# Substitutions at a nanobody interface with acylphosphatase

The target is acylphosphatase: MKRRVHVLVYGRVQGVFFRDFTRRQAHRFGVKGWVRNLMDGSVEIMAEGDEENLKLFLDEVRKGPPLAVVEKLDVEWMDFKGEFLDFRITF

The starting nanobody, numbered sequentially along its chain, is: QVQLVESGGGLVQPGGSLRLSCAASRSISEFNRLGWYRQAPGKERESVASHLSDGRIYYADSVKGRFTISRDNAKNTVYLQMNSLKPEDTAVYYCTTFGRRLEGKSWGQGTQVTVSS

Backbone model:
């Protein structure tokens, strides 16, 4: 079953290669969408894919790359829209 | 912590319209996500519409084309215009916000929408 998820990631998550890490995990699990830094220091993700693969992707995001400290992850499950063709780092 | 107060719910016939309002105790321009959720009896809470700080908008498939989320930053108010209401739209509707780092998610107390003959 294909789904969409909107994610807000809080902690020491900027300046630690978080966006590159996220894109790598997205490619690994066949997840499409985008990731960006927000002005408040958080990271925002919009992701679509198979629900089981999205859960695995989210497990990796919750861990973060080695230099990150993920303090809170807010996940909002949504209906699949088929909006994305790749996974990009964006503004 | 922000306080959220929903209003505008009520009893309406199928095909009718309602406009929900959510008044916030502080500036809504500070939030990364503003949204409306609903929960029908015996069902899980579901996201109905979301408005991101950059203007992107999400609608659930079940309401797309019928519901419109909007915001008025000057009044610190988020709206949900609900048209062509169906019995399946019967639920408690909640306004939600996600604030700055570590403030977390805030919820209003909800407003009941009942669509029935």
């Amino acid at each position: 079953m294909k789904r969409r998820v909107h994610v807000l990631v809080y902690g020491r998550v900027q300046g630690v290669f978080f966006r590159d890490f996220t894109r790598r995990q997205a490619h690994r699990f066949g997840v499409k969408g985008w990731v960006r830094n927000l002005m408040d220091g958080s990271v925002e993700i919009m992701a679509e894919g198979d629900e089981e693969n999205l859960k695995l992707f989210l497990d990796e995001v919750r861990k973060g790359p080695p230099l990150a400290v993920v303090e809170k992850l807010d996940v909002e499950w949504m209906d699949f829209k088929g909006e994305f063709l790749d996974f990009r780092i964006t503004f | 912590q922000v306080q959220l107060v929903e209003s505008g719910g009520g009893l309406v016939q199928p095909g009718g319209s309602l406009r929900l309002s959510c008044a916030a105790s502080r500036s809504i321009s500070e939030f990364n996500r503003l949204g409306w959720y609903r929960q029908a009896p015996g069902k899980e809470r579901e996201s109905v519409a979301s408005h991101l700080s950059d203007g992107r908008i999400y609608y659930a498939d079940s309401v797309k084309g019928r519901f419109t989320i909007s915001r008025d930053n000057a009044k610190n108010t988020v709206y949900l215009q609900m048209n062509s209401l169906k019995p399946e739209d019967t639920a408690v509707y909640y306004c939600t916000t996600f604030g700055r780092r570590l403030e977390g998610k805030s919820w209003g107390q909800g407003t009941q929408v009942t669509v029935s003959s």

Every structure and outcome described here is a computed prediction, and none is a laboratory measurement.

## The three CDR loops

Binder Arg33, in CDR1, hydrogen-bonds to target His6, rests against His6 and Glu76, and forms salt bridges with Asp74 and Glu76. In the model, does Arg33Tyr tighten or loosen the complex?

It loosens the modelled complex, so the starting design remains the incumbent, the best so far. The mutant has no reliable pose to inspect, but a neutral ring presumably cannot replace a positive charge beside the target's carboxylates.

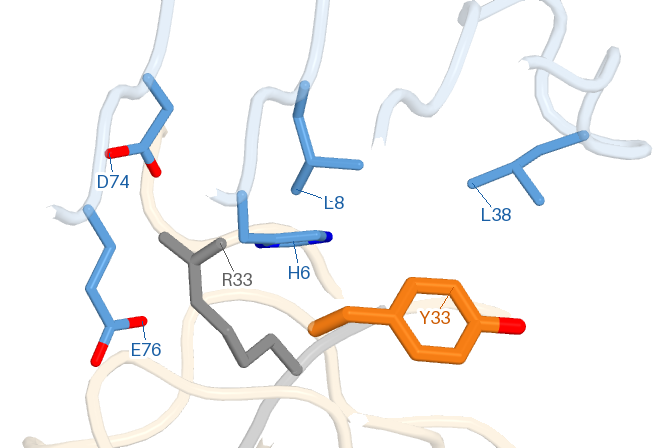
Arg33Tyr, with the old side chain gray, the new one orange, and target residues including His6, Asp74 and Glu76 blue. Only one of the repeated predictions is pictured each time, with dashes for its possible hydrogen bonds; only those that persist from model to model count as bonds in the text.

Binder Gly99, in CDR3, only grazes target Tyr10 and Asp40. Is the Gly99Gln mutant predicted to bind at least as well as the incumbent?

No, it falls short. Its contacts are uncertain, though the loop may need glycine's flexibility or lack room for a side chain.

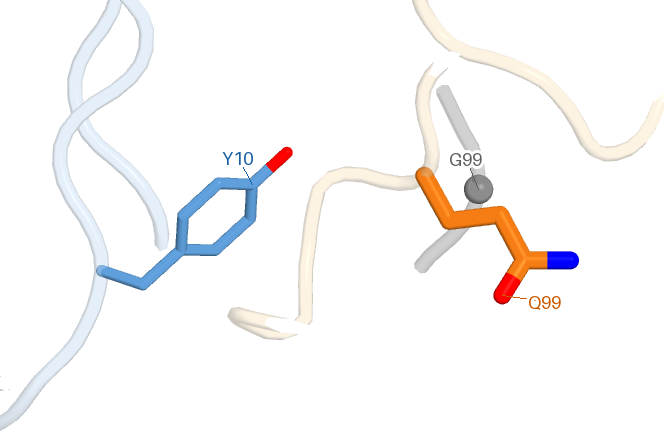
Gly99Gln laid onto the incumbent's pose, beside target Tyr10.

Binder Arg56, in CDR2, lies against target Trp34. Would Arg56Glu be expected to raise or lower binding?

Lower it, most likely. The model cannot place this mutant with confidence. Arginine generally suits an aromatic face better than glutamate does, and a negative charge may be unwelcome on a surface rich in acids.

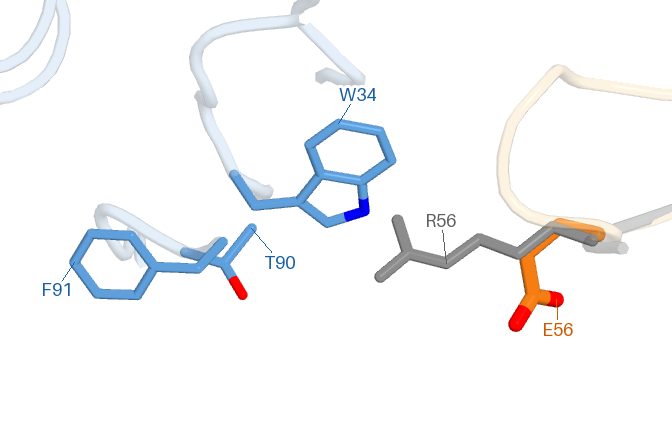
Arg56Glu with target Trp34, Thr90 and Phe91.

Binder Arg33 pairs with target Asp74 and Glu76, while binder Arg101 leans on target Tyr10. Binder Tyr58 touches target Met78 and Lys81 and hydrogen-bonds to the Asp79 backbone. If we introduce Arg33Ser, Tyr58Phe and Arg101Asn, does binding go down?

Yes, predicted binding drops, and no dependable pose emerges. Removing positive charges or the tyrosine hydroxyl could be costly, but their effects cannot be separated here.

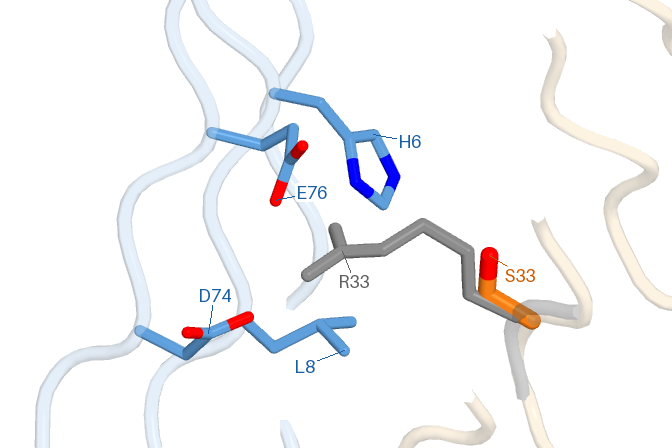
Arg33Ser overlaid on the incumbent's pose, with target His6, Leu8, Asp74 and Glu76.

## CDR3 and the surface around target Tyr10

In CDR3, Arg101 contacts target Tyr10, Leu102 brushes target Tyr10 and Glu71, and Lys105 forms a salt bridge with target Glu76. Should we expect Arg101Tyr, Leu102Ser and Lys105Arg to leave binding intact, or change it?

They change predicted binding for the better, and this mutant becomes the incumbent. Tyr101 rests on target Asp40 and Ser102 on target Tyr10, and their backbones hydrogen-bond to Asp40 and Lys72, respectively. Arg105 bridges to target Asp74 as well as Glu76. Elsewhere, binder Arg33 gains a hydrogen bond to the target His6 backbone, binder Asn32 leaves target Leu38, and binder Tyr37 loses its hydrogen bond to Glu76. Arginine's broad charged group plausibly suits the neighboring acids, although no substitution can claim the gain alone.

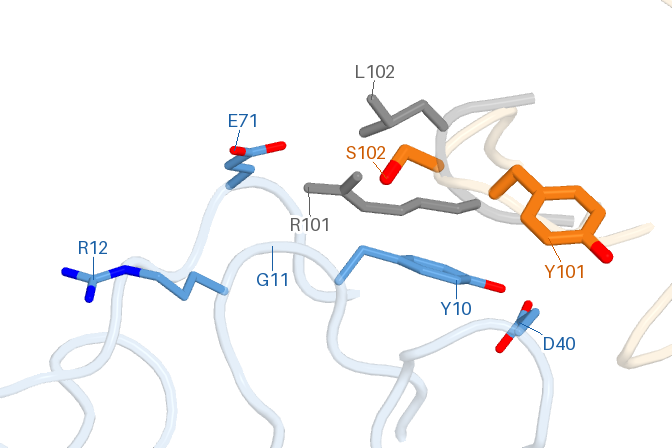
Arg101Tyr and Leu102Ser with target residues including Tyr10, Asp40 and Glu71.

Binder Ser102 now sits against target Tyr10, its backbone bonded to target Lys72. Does Ser102Ile tighten or loosen the computed complex?

It loosens it, leaving the pose uncertain. Isoleucine branches close to the backbone and may disfavor the loop shape that reaches Lys72.

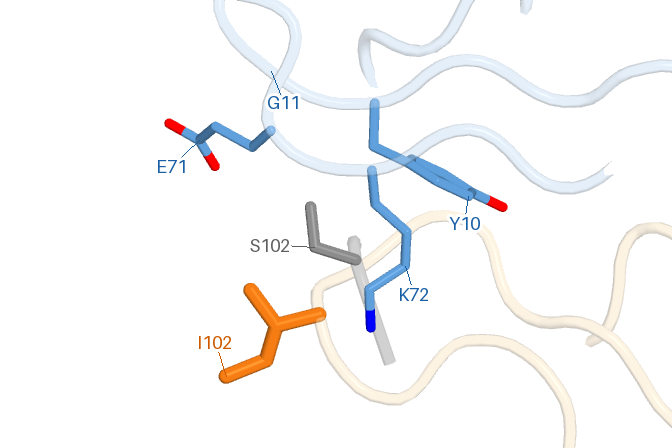
Ser102Ile laid onto the incumbent's pose, with target Tyr10, Gly11, Glu71 and Lys72.

Binder Arg33 engages target His6, Asp74 and Glu76, and the backbone of binder Gly99 now hydrogen-bonds to target Tyr10. Does a mutant with Arg33His and Gly99Arg clear the bar set by the incumbent?

No, it is predicted to fall far short. With no trustworthy pose, we can only infer that histidine is too short and too seldom charged to serve the acids, or that arginine crowds the loop.

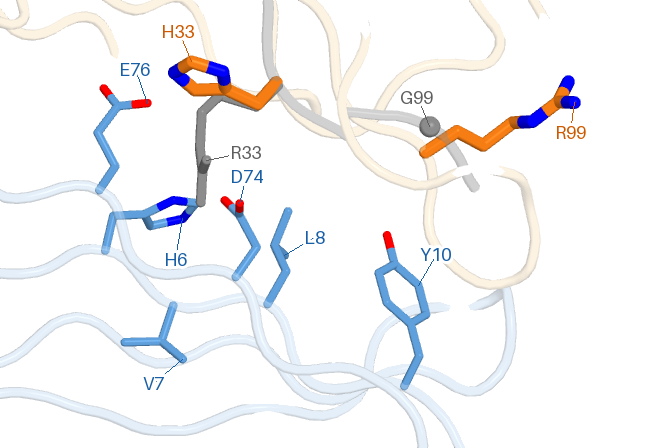
Arg33His and Gly99Arg on the incumbent's pose, with target residues including His6, Tyr10, Asp74 and Glu76.

## CDR1 and CDR2 against the target's strands

Binder Asn32 touches target Leu8 and hydrogen-bonds to Tyr10 and Asp40, while binder Asp54 forms a salt bridge with target Arg36. Would Asn32Leu with Asp54Ser be expected to raise or lower binding?

Lower it, and by a wide margin. The new contacts are unresolved. Leucine's side chain cannot hydrogen-bond and serine cannot form a salt bridge, so either loss may contribute.

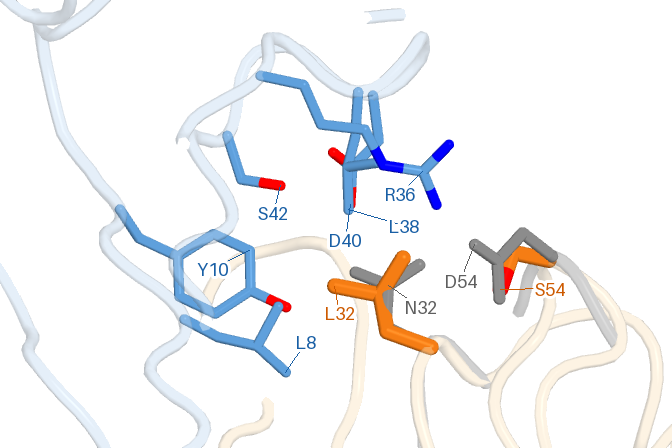
Asn32Leu and Asp54Ser on the incumbent's pose, with target residues including Leu8, Tyr10, Arg36 and Asp40.

Binder Leu52, in CDR2, presses against target His6. If we introduce Leu52Gln, does binding go down?

Yes, it drops in the prediction, and the model settles on no clear pose. A flexible polar amide probably covers the histidine ring less well than leucine does.

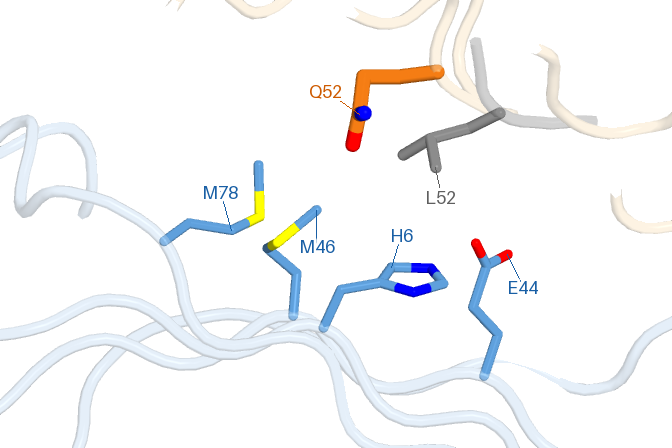
Leu52Gln with target His6, Glu44, Met46 and Met78.

In CDR1, Ile28 makes no lasting target contact, whereas Asn32 meets target Leu8, Tyr10 and Asp40. Should we expect Ile28Leu with Asn32Thr to preserve binding, or change it?

Predicted binding changes for the better, and both substitutions carry forward. Leu28 still has no steady partner, while Thr32 lies against target Tyr10 and hydrogen-bonds to it. The pose shifts, so that binder Arg56 pairs with target Glu44, though near the like charge of Arg36, and binder Tyr37 regains its hydrogen bond to target Glu76. Binder Arg33 loses its Glu76 salt bridge and its bond to the His6 backbone, and binder Ser47 moves off Glu76. Compact, polar threonine may favor this seating, but an indirect effect of Leu28 is also possible.

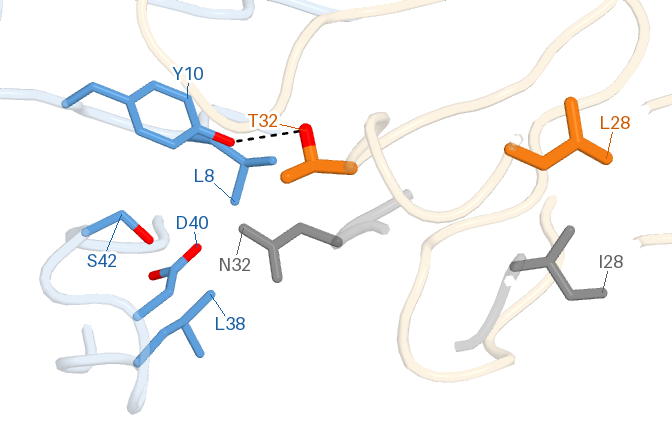
Asn32Thr and Ile28Leu with target residues including Leu8, Tyr10 and Asp40.

## The loops around the target's charged residues

Binder Arg56 pairs with target Glu44 near Arg36. Binder Ser50 just reaches target Glu76, and binder Arg100 skims target Tyr10, Asp40 and Lys72. In the model, do Ser50Asp, Arg56Asn and Arg100Lys tighten or loosen the complex?

They loosen the modelled complex greatly, and its geometry is unclear. Placing an acid near Glu76 and removing Glu44's charged partner are plausible causes, though neither is isolated from the lysine substitution.

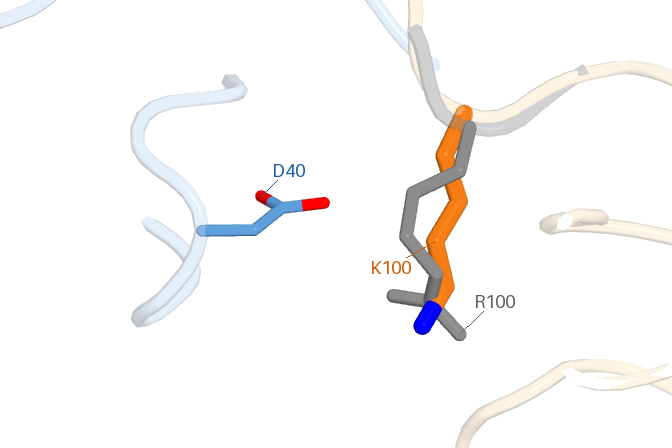
Arg100Lys overlaid on the incumbent's pose, beside target Asp40.

Binder Thr32 hydrogen-bonds to target Tyr10, and binder Ser102 now has only a glancing contact with target Lys72. Is a mutant with Thr32Tyr and Ser102Trp at least as good as the incumbent?

No, its predicted binding is far weaker, and it cannot be placed reliably. Both substitutions put large rings where small side chains sit, so crowding is a reasonable guess.

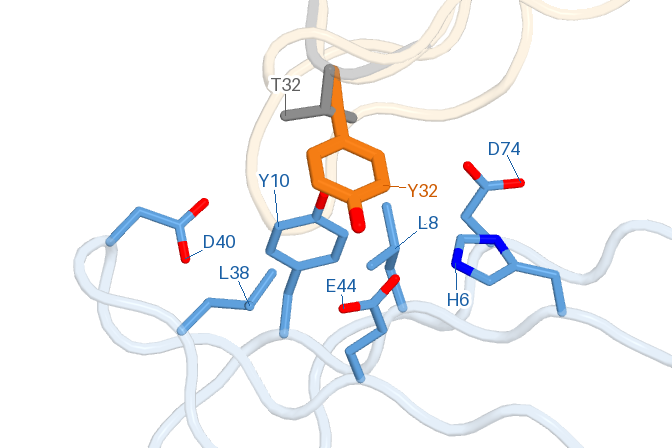
Thr32Tyr on the incumbent's pose, with target residues including Leu8, Tyr10, Leu38 and Asp40.

Binder Arg33 bonds to target His6 and Asp74, binder Tyr101 grazes target Lys72, and binder Arg105 pairs with Asp74 and Glu76. Would Arg33Tyr, Tyr101Phe and Arg105Ser be expected to raise or lower binding?

Lower it sharply, most likely. No firm pose is available, but stripping these arginines from the acidic strand offers a likelier explanation than removing the peripheral hydroxyl of Tyr101.

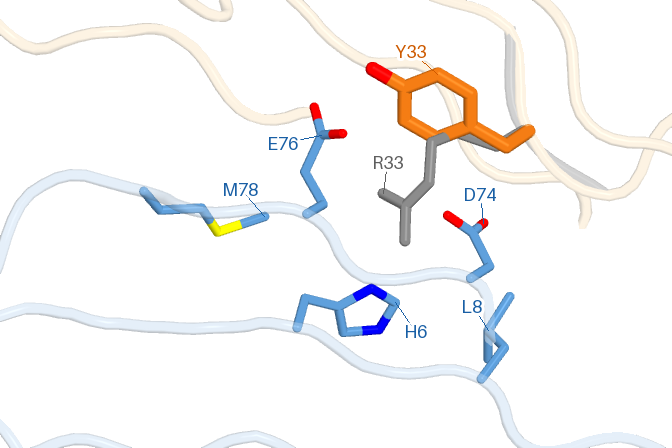
Arg33Tyr on the incumbent's pose, with target residues including His6, Asp74 and Glu76.

## Target His6 and the neighboring strand

Binder Leu52 still rests on target His6. If we introduce Leu52Tyr, does binding go down?

No, predicted binding goes up, and the mutant becomes the incumbent. Tyr52 lies against target His6 and Leu8 and hydrogen-bonds to His6 and Glu76. Target Glu76 also regains its salt bridge with binder Arg33 and its contact with Ser47, and gains a hydrogen bond from Ser50, while parting from Tyr37. Arg33 gives up its hydrogen bond to His6. Tyrosine seems to combine a broad packing surface with a well-placed polar tip, which neither leucine nor glutamine does.

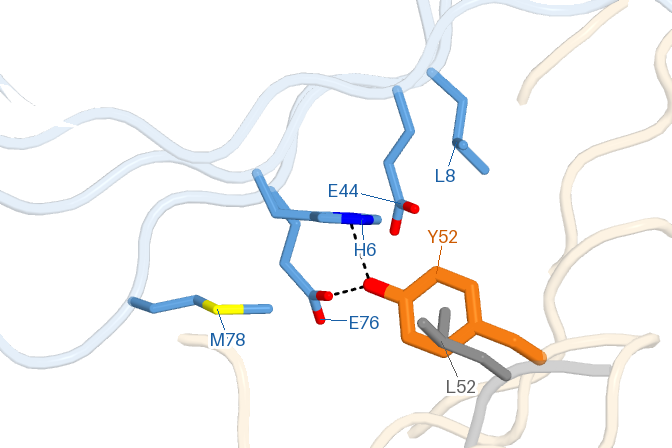
Leu52Tyr with target His6, Leu8, Glu44, Glu76 and Met78.

Binder Tyr52 now engages target His6, Leu8 and Glu76, while binder Gly104 lightly touches target Lys72. Should we expect Tyr52Phe with Gly104Ser to leave binding intact, or change it?

Expect a large change for the worse. Phe52 contacts target His6 and Met78 without hydrogen bonds, and Ser104 has no stable partner. Binder Thr32 shifts its packing from target Tyr10 to Leu8, binder Phe98 leaves target Leu73, and binder Arg100 loses its bond to the target Asp40 backbone. Binder Arg33 and Tyr37 recover contacts with His6 and Glu76, respectively. The missing hydroxyl probably matters, but replacing glycine may also disturb CDR3.

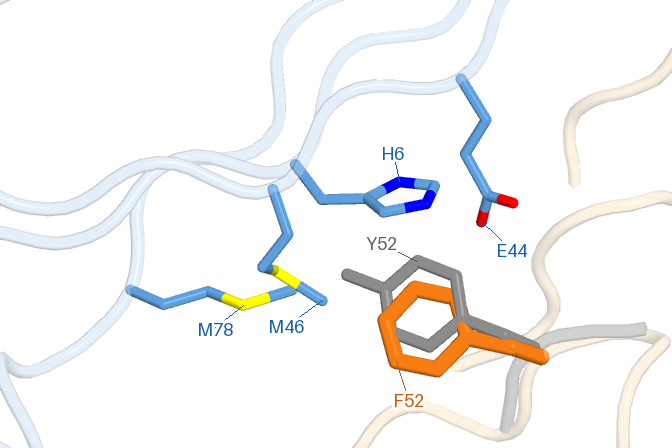
Tyr52Phe, with the incumbent laid onto the new pose, near target His6, Glu44, Met46 and Met78.

Binder Arg33 pairs with target Asp74 and Glu76, binder Arg56 pairs with target Glu44, and binder Gly104 brushes target Lys72. Do Arg33Tyr, Arg56Gln and Gly104Asp tighten or loosen the modelled complex?

They loosen it severely, with no credible pose. Each substitution makes the binder more negative, which probably suits this acidic site poorly.

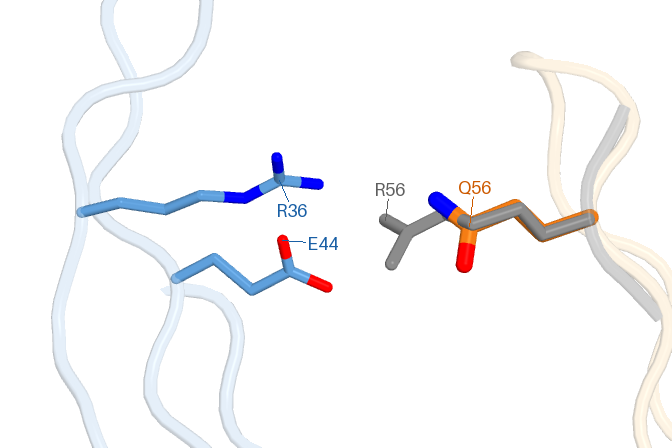
Arg56Gln overlaid on the incumbent's pose, with target Arg36 and Glu44.

Binder Phe98, in CDR3, nestles against target Tyr10, Lys72, Leu73 and Asp74. Does Phe98Trp clear the incumbent's bar?

No, the prediction puts it far below. Its contacts cannot be assigned, but the larger indole may overfill a space that fits a phenyl ring.

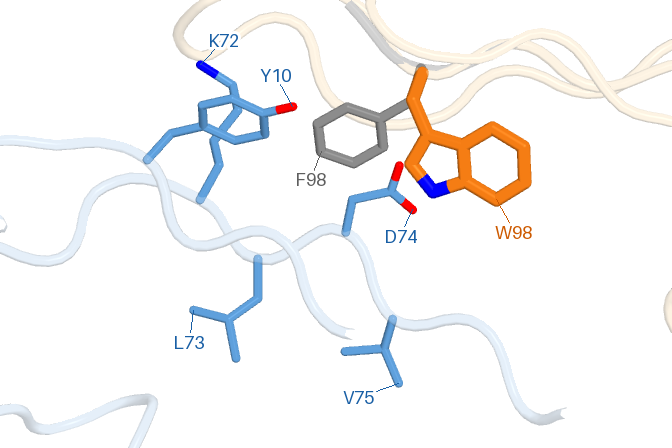
Phe98Trp on the incumbent's pose, with target Tyr10, Lys72, Leu73, Asp74 and Val75.

## The whole interface

The best design carries Ile28Leu, Asn32Thr, Leu52Tyr, Arg101Tyr, Leu102Ser and Lys105Arg: QVQLVESGGGLVQPGGSLRLSCAASRSLSEFTRLGWYRQAPGKERESVASHYSDGRIYYADSVKGRFTISRDNAKNTVYLQMNSLKPEDTAVYYCTTFGRYSEGRSWGQGTQVTVSS

It is predicted to bind far better than the starting nanobody, with moderate confidence in the modelled interface.

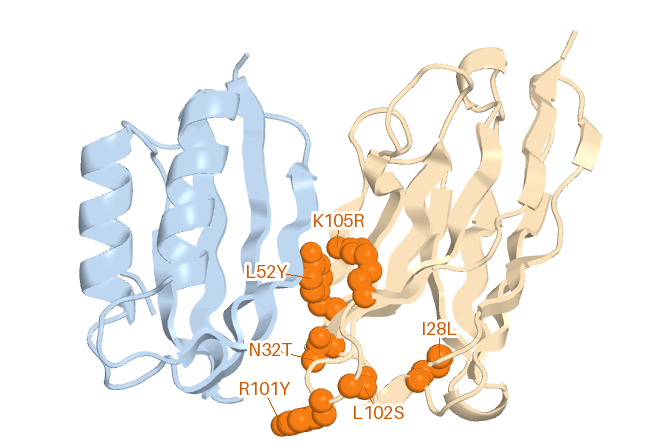
The final complex, with the target pale blue, the binder pale orange, and side chains that differ from the start as orange spheres.

The predictions favor a binder that meets the target's acids with positive charge: Arg33 for Asp74 and Glu76, Arg105 for Asp74, Arg56 for Glu44, and Arg100 for Asp40. They also favor well-fitted aromatics, with binder Tyr52 packing and hydrogen-bonding at target His6, and binder Phe98 between target Tyr10 and the Lys72 strand. Binder Ser47 and Ser50 add hydrogen bonds to Glu76, while binder Tyr58 and Asp61 hold the edge around target Asp79.

Small polar side chains appear to suit binder positions 32 and 102, and glycine positions 99 and 104, although the evidence at 32, 100, 104 and 105 comes only from combined substitutions. The predictions disfavor replacing Arg33, adding acids near the target's own, enlarging Phe98, and putting bulky side chains at the small loop positions.